The target is the tail assembly chaperone: MGAAEFKLTAPIKRGEDTIEVLELREPTAKDIKVLGFPITGEKRVDAAVVYDYIERLAAIPPSTVDQISASDFIGLMALVLGFFGGAPE

The starting binder is a nanobody, numbered sequentially along its chain: QVQLQESGGGLVQAGGSLRLSCAASGSIEDMLLLGWYRQAPGKQRELVAVIFGRGYLYADSVKGRFTISRDNAKNTVYLQMDSLRPEDTAVYYCNALTADDEILSYWGQGTQVTVSS

Structure prediction before any mutation:
Amino acid sequence: MGAAEFKLTAPIKRGEDTIEVLELREPTAKDIKVLGFPITGEKRVDAAVVYDYIERLAAIPPSTVDQISASDFIGLMALVLGFFGGAPE
Amino acid sequence: QVQLQESGGGLVQAGGSLRLSCAASGSIEDMLLLGWYRQAPGKQRELVAVIFGRGYLYADSVKGRFTISRDNAKNTVYLQMDSLRPEDTAVYYCNALTADDEILSYWGQGTQVTVSS
Repeated sequence: MGAAEFKLTAPIKRGEDTIEVLELREPTAKDIKVLGFPITGEKRVDAAVVYDYIERLAAIPPSTVDQISASDFIGLMALVLGFFGGAPE
Repeated sequence: QVQLQESGGGLVQAGGSLRLSCAASGSIEDMLLLGWYRQAPGKQRELVAVIFGRGYLYADSVKGRFTISRDNAKNTVYLQMDSLRPEDTAVYYCNALTADDEILSYWGQGTQVTVSS
């Protein structure tokens, strides 16, 4: 799976630009080295790591990431976790 | 702990339809996210469709053909799959994210969908 798009239900702003779609590139080994994995242990999702992946993969600053609605963040969480797919238990 | 059990998979000809069900052992109404992933042999598991609050997210490859829905009274999530293609052949997994003190991810054991040409 290459880059992925996520359409925001609540658009956000970066400076004067309105962002309606976030494009997330596929993570690399360097991203994993810097950020670690968003799932720790067997089942726990680390929302702070997910946040950091959104910032890095979408190349937007924290002040822009902070504007993402809670509902959109949960959808983006699913997208980020999708890059790391897990084995079924 | 949440248990998820998929059903409804099987063999179907291209152009056909299947409806997958995922029964949860507890209430699904307050879950952060409910959805479906799939994994074809030799490929990474990929997102198919998810519900999160009032939002929906579909993979581009299934938009217009697949519909996710839920029935909170039955604690069940559905995936209606229409206009099936051989490329949709995969094991389909139900996924739920719950909120408590932590965000926890739960997976079902999977149901096989095979689409013959």

All structures and binding outcomes here are computational estimates, and none has been measured.

## Mutant 1: D101G

Compared with the starting design, D101G is predicted to bind better. Neither the aspartate nor the glycine at this CDR3 position keeps a steady contact with the target, so contacts do not explain the gain. Glycine may let the loop adopt a more comfortable shape. The mutation is kept.

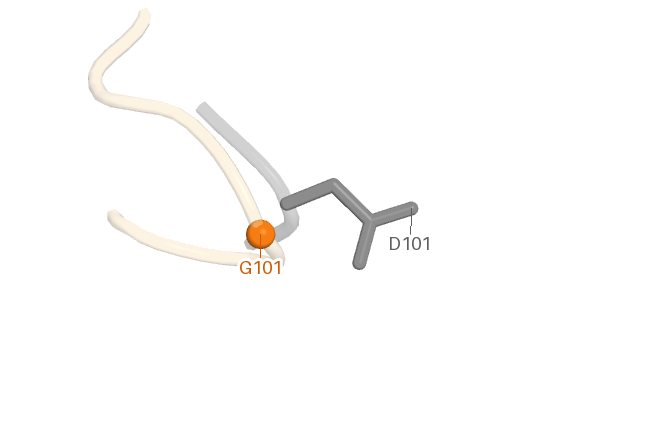
D101G, with the old side chain in gray and the new residue in orange; target residues, blue in other close-ups, are too distant to appear. Throughout, dashed lines are the polar contacts of just the one model drawn; the text follows the consensus of the predictions, so the two can differ.

## Mutant 2: I103M

I103M probably impairs binding relative to the best design so far. In CDR3, I103 forms a backbone hydrogen bond with target V45 and rests against V45 and M77. Methionine keeps these contacts and reaches target A47, but binder L97 shifts from target M77 to V45. The longer chain may disturb its neighbor's fit, and I103 stays.

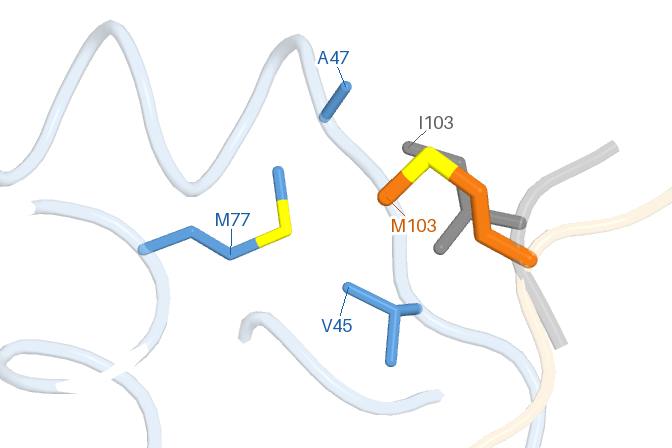
I103M beside target V45, A47 and M77.

## Mutant 3: L97F

Under L97F, predicted affinity falls sharply. The CDR3 leucine touches target M77, and phenylalanine adds target L81. Elsewhere, however, binder R45 loses its hydrogen bond to the target's G85 backbone, and binder F52 leaves target I74. The rigid ring may be too bulky to fit without displacing the binder. L97 is retained.

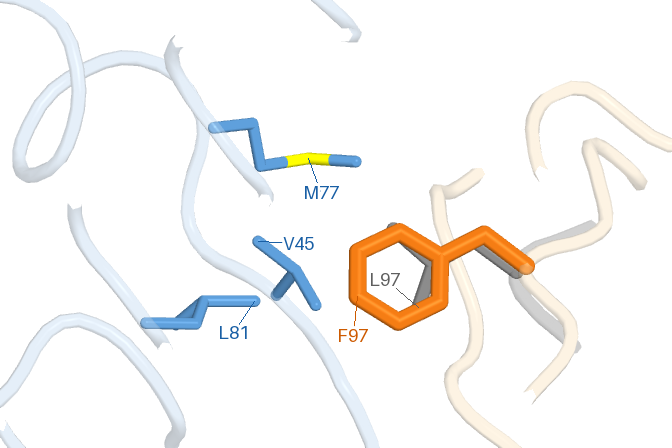
L97F with target V45, M77 and L81.

## Mutant 4: V50L

In the V50L variant, the modelled interaction is greatly weakened. V50, in CDR2, only grazes A78 on a target helix. The mutant cannot be placed reliably on the target, so its contacts are unknown, but the gap may be too narrow for leucine's extra carbon. Valine stays.

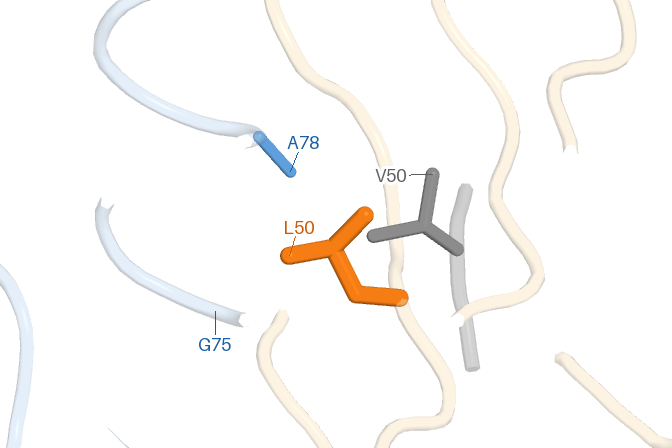
V50L near target G75 and A78.

## Mutant 5: S105D

According to the model, S105D probably lowers affinity. Both residues at this CDR3 position form a backbone hydrogen bond with target K43, and aspartate also lies against that lysine. Despite their opposite charges, no salt bridge appears, and binder Y37 and R45 lose contacts with target G85. Aspartate may shed water without adequate compensation. It is not kept.

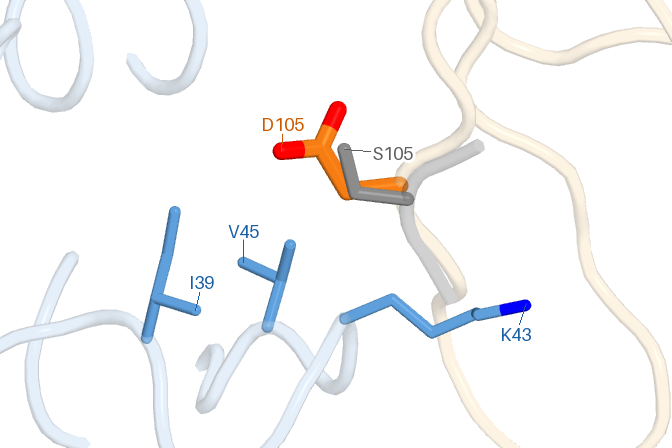
S105D among target I39, K43 and V45.

## Mutant 6: F52R

F52R is predicted to be highly unfavorable for binding. The CDR2 phenylalanine covers target F6, S71, I74 and G75, whereas arginine yields no dependable model of the complex. A flexible, charged side chain is plausibly a poor substitute for a flat ring on this largely nonpolar patch. The mutation is discarded.

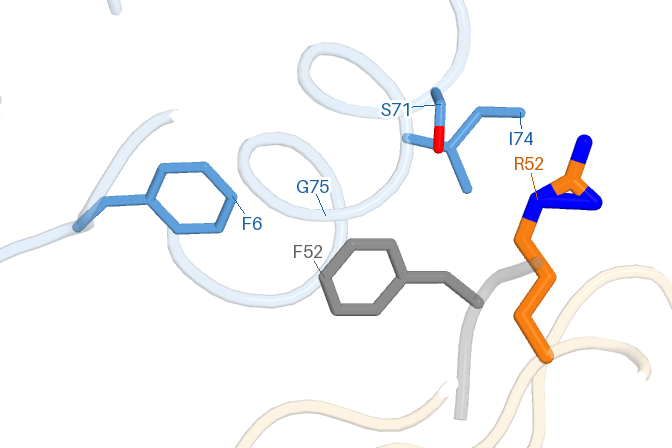
F52R with target F6, S71, I74 and G75.

## Mutant 7: I103L/L104M

Against the best design so far, I103L/L104M is computed to bind far worse. Both CDR3 positions keep their target partners: V45 and M77 for residue 103, K43 and R44 for residue 104. Farther away, binder Y37 and R45 lose contacts with target G85. Altered side-chain shapes may reseat the binder, but neither mutation can be blamed separately. Both are dropped.

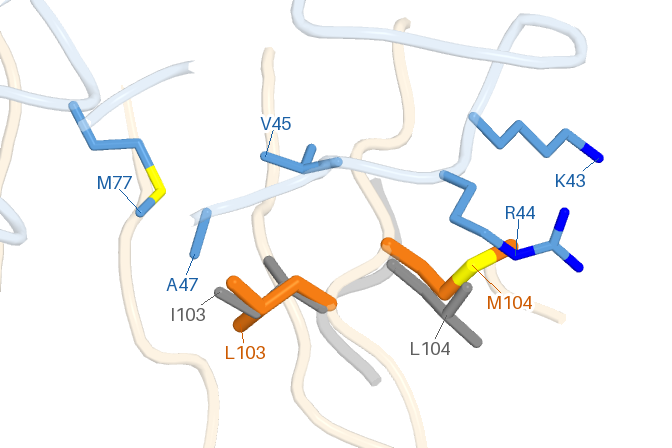
I103L/L104M alongside target K43, R44, V45, A47 and M77.

## Mutant 8: F52Y

F52Y brings a probable improvement in binding. Tyrosine lies against target F6, S71, I74 and G75 just as phenylalanine does, so the contacts leave the gain unexplained. The ring preserves the aromatic packing, and its hydroxyl may suit a partly exposed edge. Y52 joins G101 in the best design so far.

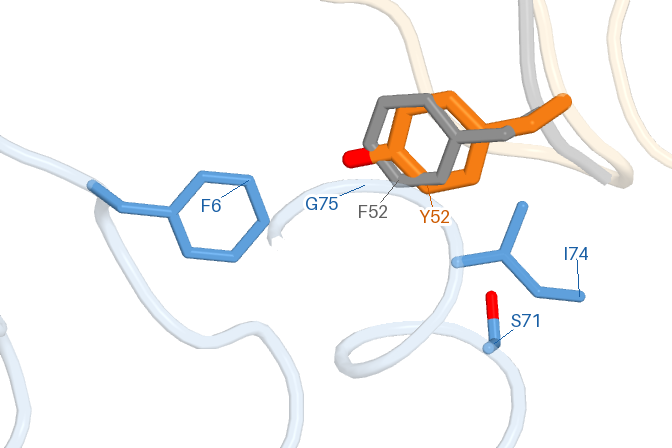
F52Y with target F6, S71, I74 and G75.

## Mutant 9: S105M

With S105M, the expected affinity rises. Serine offers only its backbone hydrogen bond to target K43. Methionine preserves that bond and extends across target I39, K43, V45, L81 and G86. It appears to fill a mostly hydrophobic recess, which would also help explain why aspartate fares poorly here. Binder W107 loses its contacts with target A87, apparently an affordable cost. M105 is carried forward.

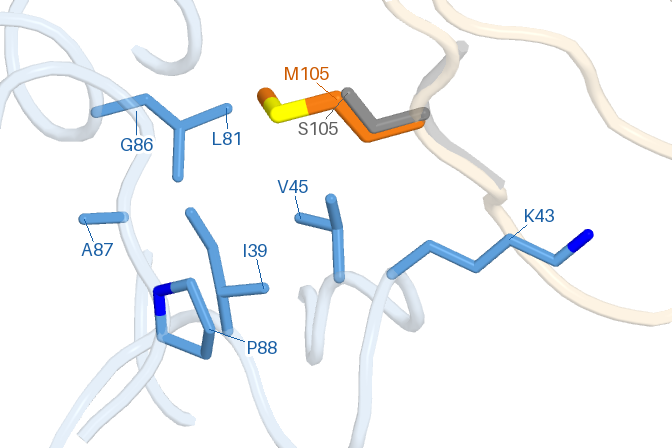
S105M among target I39, K43, V45, L81, G86, A87 and P88.

## Mutant 10: R54G/Y56T

In the R54G/Y56T variant, the predicted interaction is strengthened. Neither original CDR2 residue touches the target steadily, nor does T56, but the G54 backbone forms a hydrogen bond with target S71. Binder L57 also gains target G75, while the salt bridge from binder E102 to target R44 disappears. Smaller residues may let the loop settle closer to the helix, although their separate contributions are unknown. Both are kept.

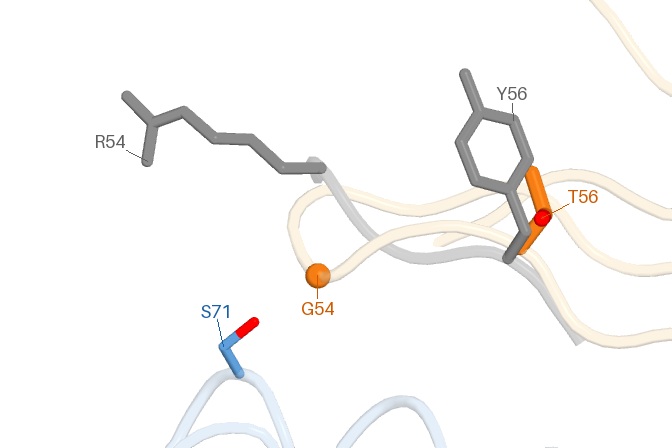
R54G/Y56T near target S71.

## Mutant 11: I103W

The model suggests that I103W reduces affinity. Tryptophan retains the isoleucine's contacts and adds target A47 and I74, but binder L97 loses target M77 and L81, and binder M105 loses target I39. As with methionine here, a larger side chain seems to gain reach at its neighbors' expense. I103 remains.

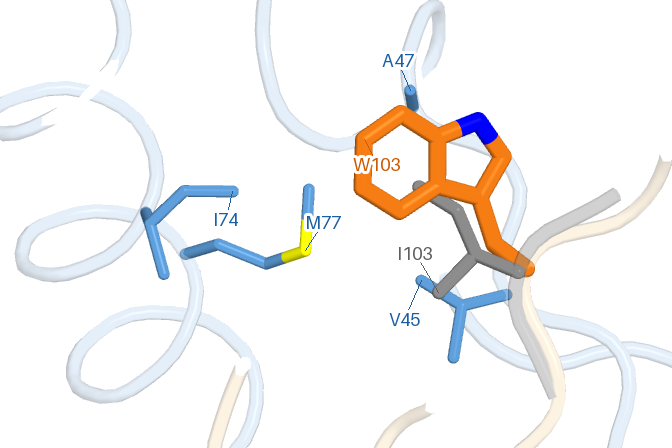
I103W beside target V45, A47, I74 and M77.

## Mutant 12: Y52G

Y52G is expected to be strongly unfavorable for binding. In the best design so far, Y52 rests on target I74 and G75, whereas glycine makes no lasting contact. Together with F52R, this suggests that the helix surface left open by target G75 needs a ring to cover it. Tyrosine stays.

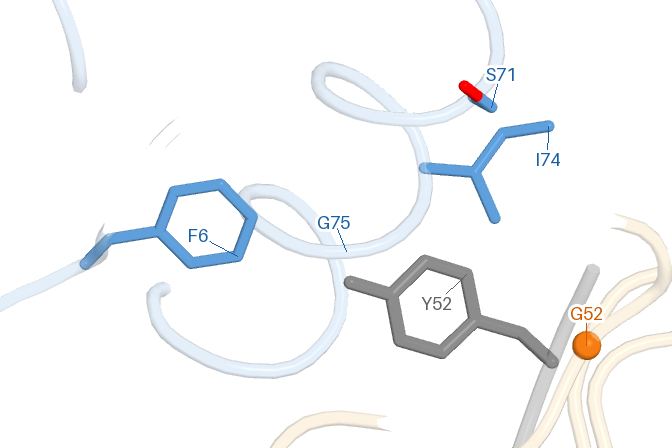
Y52G with target F6, S71, I74 and G75.

## Mutant 13: L57H/L97I

Relative to the best design so far, L57H/L97I has much worse predicted binding. In CDR2, L57 touches target F6, G75 and L79, but the more polar histidine keeps only F6. In CDR3, isoleucine holds target M77 but loses L81. Nonpolar packing thins at both sites, and either or both could account for the decline. The leucines are retained.

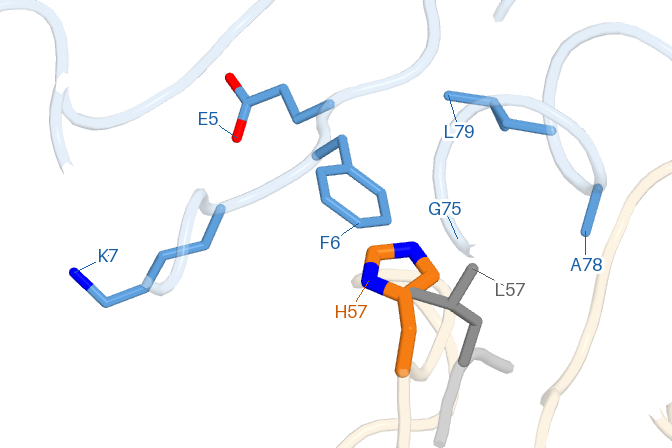
L57H with target E5, F6, K7, G75, A78 and L79.

## Mutant 14: L33S

L33S probably makes little difference to binding. The CDR1 leucine contacts target I74 and A78, while serine merely brushes I74. Binder L32 now meets target I74 and binder Y52 meets target F6, which may offset the loss. With no clear advantage, the mutation is not adopted.

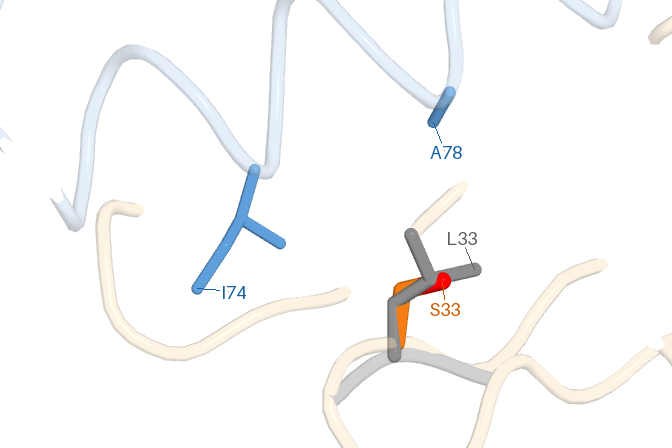
L33S near target I74 and A78.

## Mutant 15: L32V/V50L

Under L32V/V50L, computed affinity drops steeply. In CDR1, V32 meets target I74 more fully than leucine does, and residue 50 still touches target A78. However, binder Y37 leaves target G85 and G86, and binder R45 loses its hydrogen bond to target G85. V50L is the likelier cause, given its effect alone in an earlier design, but L32V is untested by itself. Neither is kept.

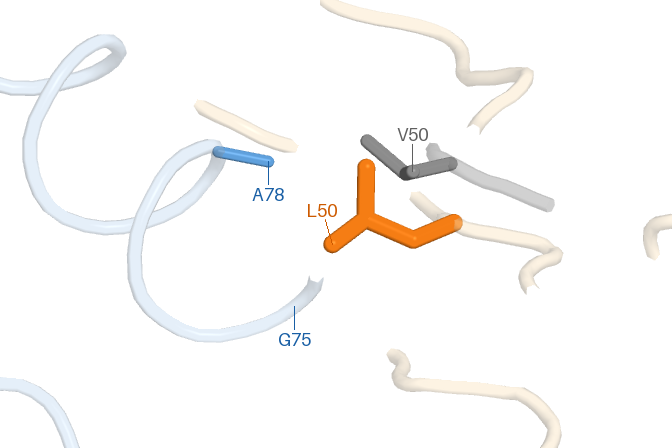
The V50L mutation of this pair, near target G75 and A78.

## Mutant 16: L104Q

In the L104Q variant, the modelled interaction is weakened. L104 lies along target K43 and R44, whereas glutamine only skims K43. Although charged at their tips, lysine and arginine have long hydrocarbon stems that probably suit leucine better. Binder E102 regains its salt bridge with target R44, apparently without making up the loss. L104 stays.

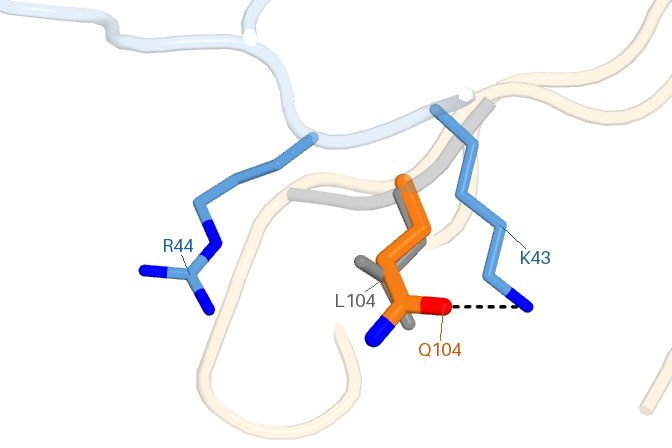
L104Q beside target K43 and R44.

## The resulting design

The best design overall is mutant 10, which carries F52Y/R54G/Y56T/D101G/S105M. Its interface is modelled with confidence, and it is predicted to bind far better than the starting nanobody.

Its sequence is: QVQLQESGGGLVQAGGSLRLSCAASGSIEDMLLLGWYRQAPGKQRELVAVIYGGGTLYADSVKGRFTISRDNAKNTVYLQMDSLRPEDTAVYYCNALTADGEILMYWGQGTQVTVSS

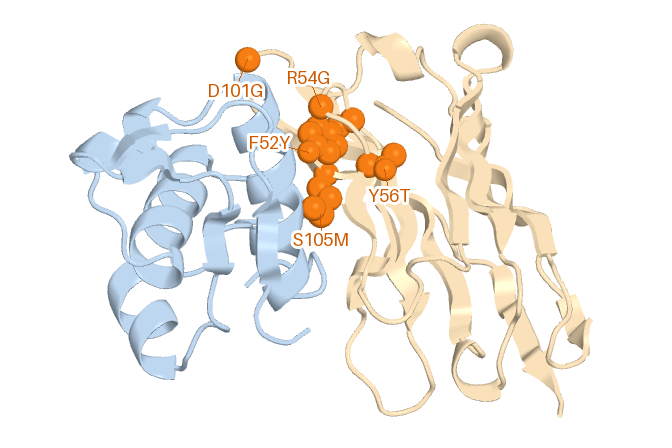
The whole final complex, with the target in pale blue, the binder in pale orange and side chains that differ from the start as orange spheres.

The predictions favor closely fitted nonpolar side chains, supported by backbone hydrogen bonds. In CDR2, this means an aromatic ring at 52, preferably tyrosine, over target I74 and G75, valine at 50 against target A78, and probably leucine at 57. In CDR3, binder residues 103 and 105 pair with the backbone of target V45 and K43. The favored side chains there are leucine at 97 and 104, isoleucine at 103, and methionine at 105, reaching toward target I39 and L81. Binder G101 and the G54/T56 pair also help, perhaps through loop shape, while position 33 tolerates serine.

The predictions argue against extra bulk at binder positions 50, 97 and 103, loss of the ring at 52, and polar replacements such as Q104 or D105. Several poorer mutants also disturb the contacts of framework Y37 and R45 with the target loop around G85, so any new contact is best weighed against what it displaces elsewhere.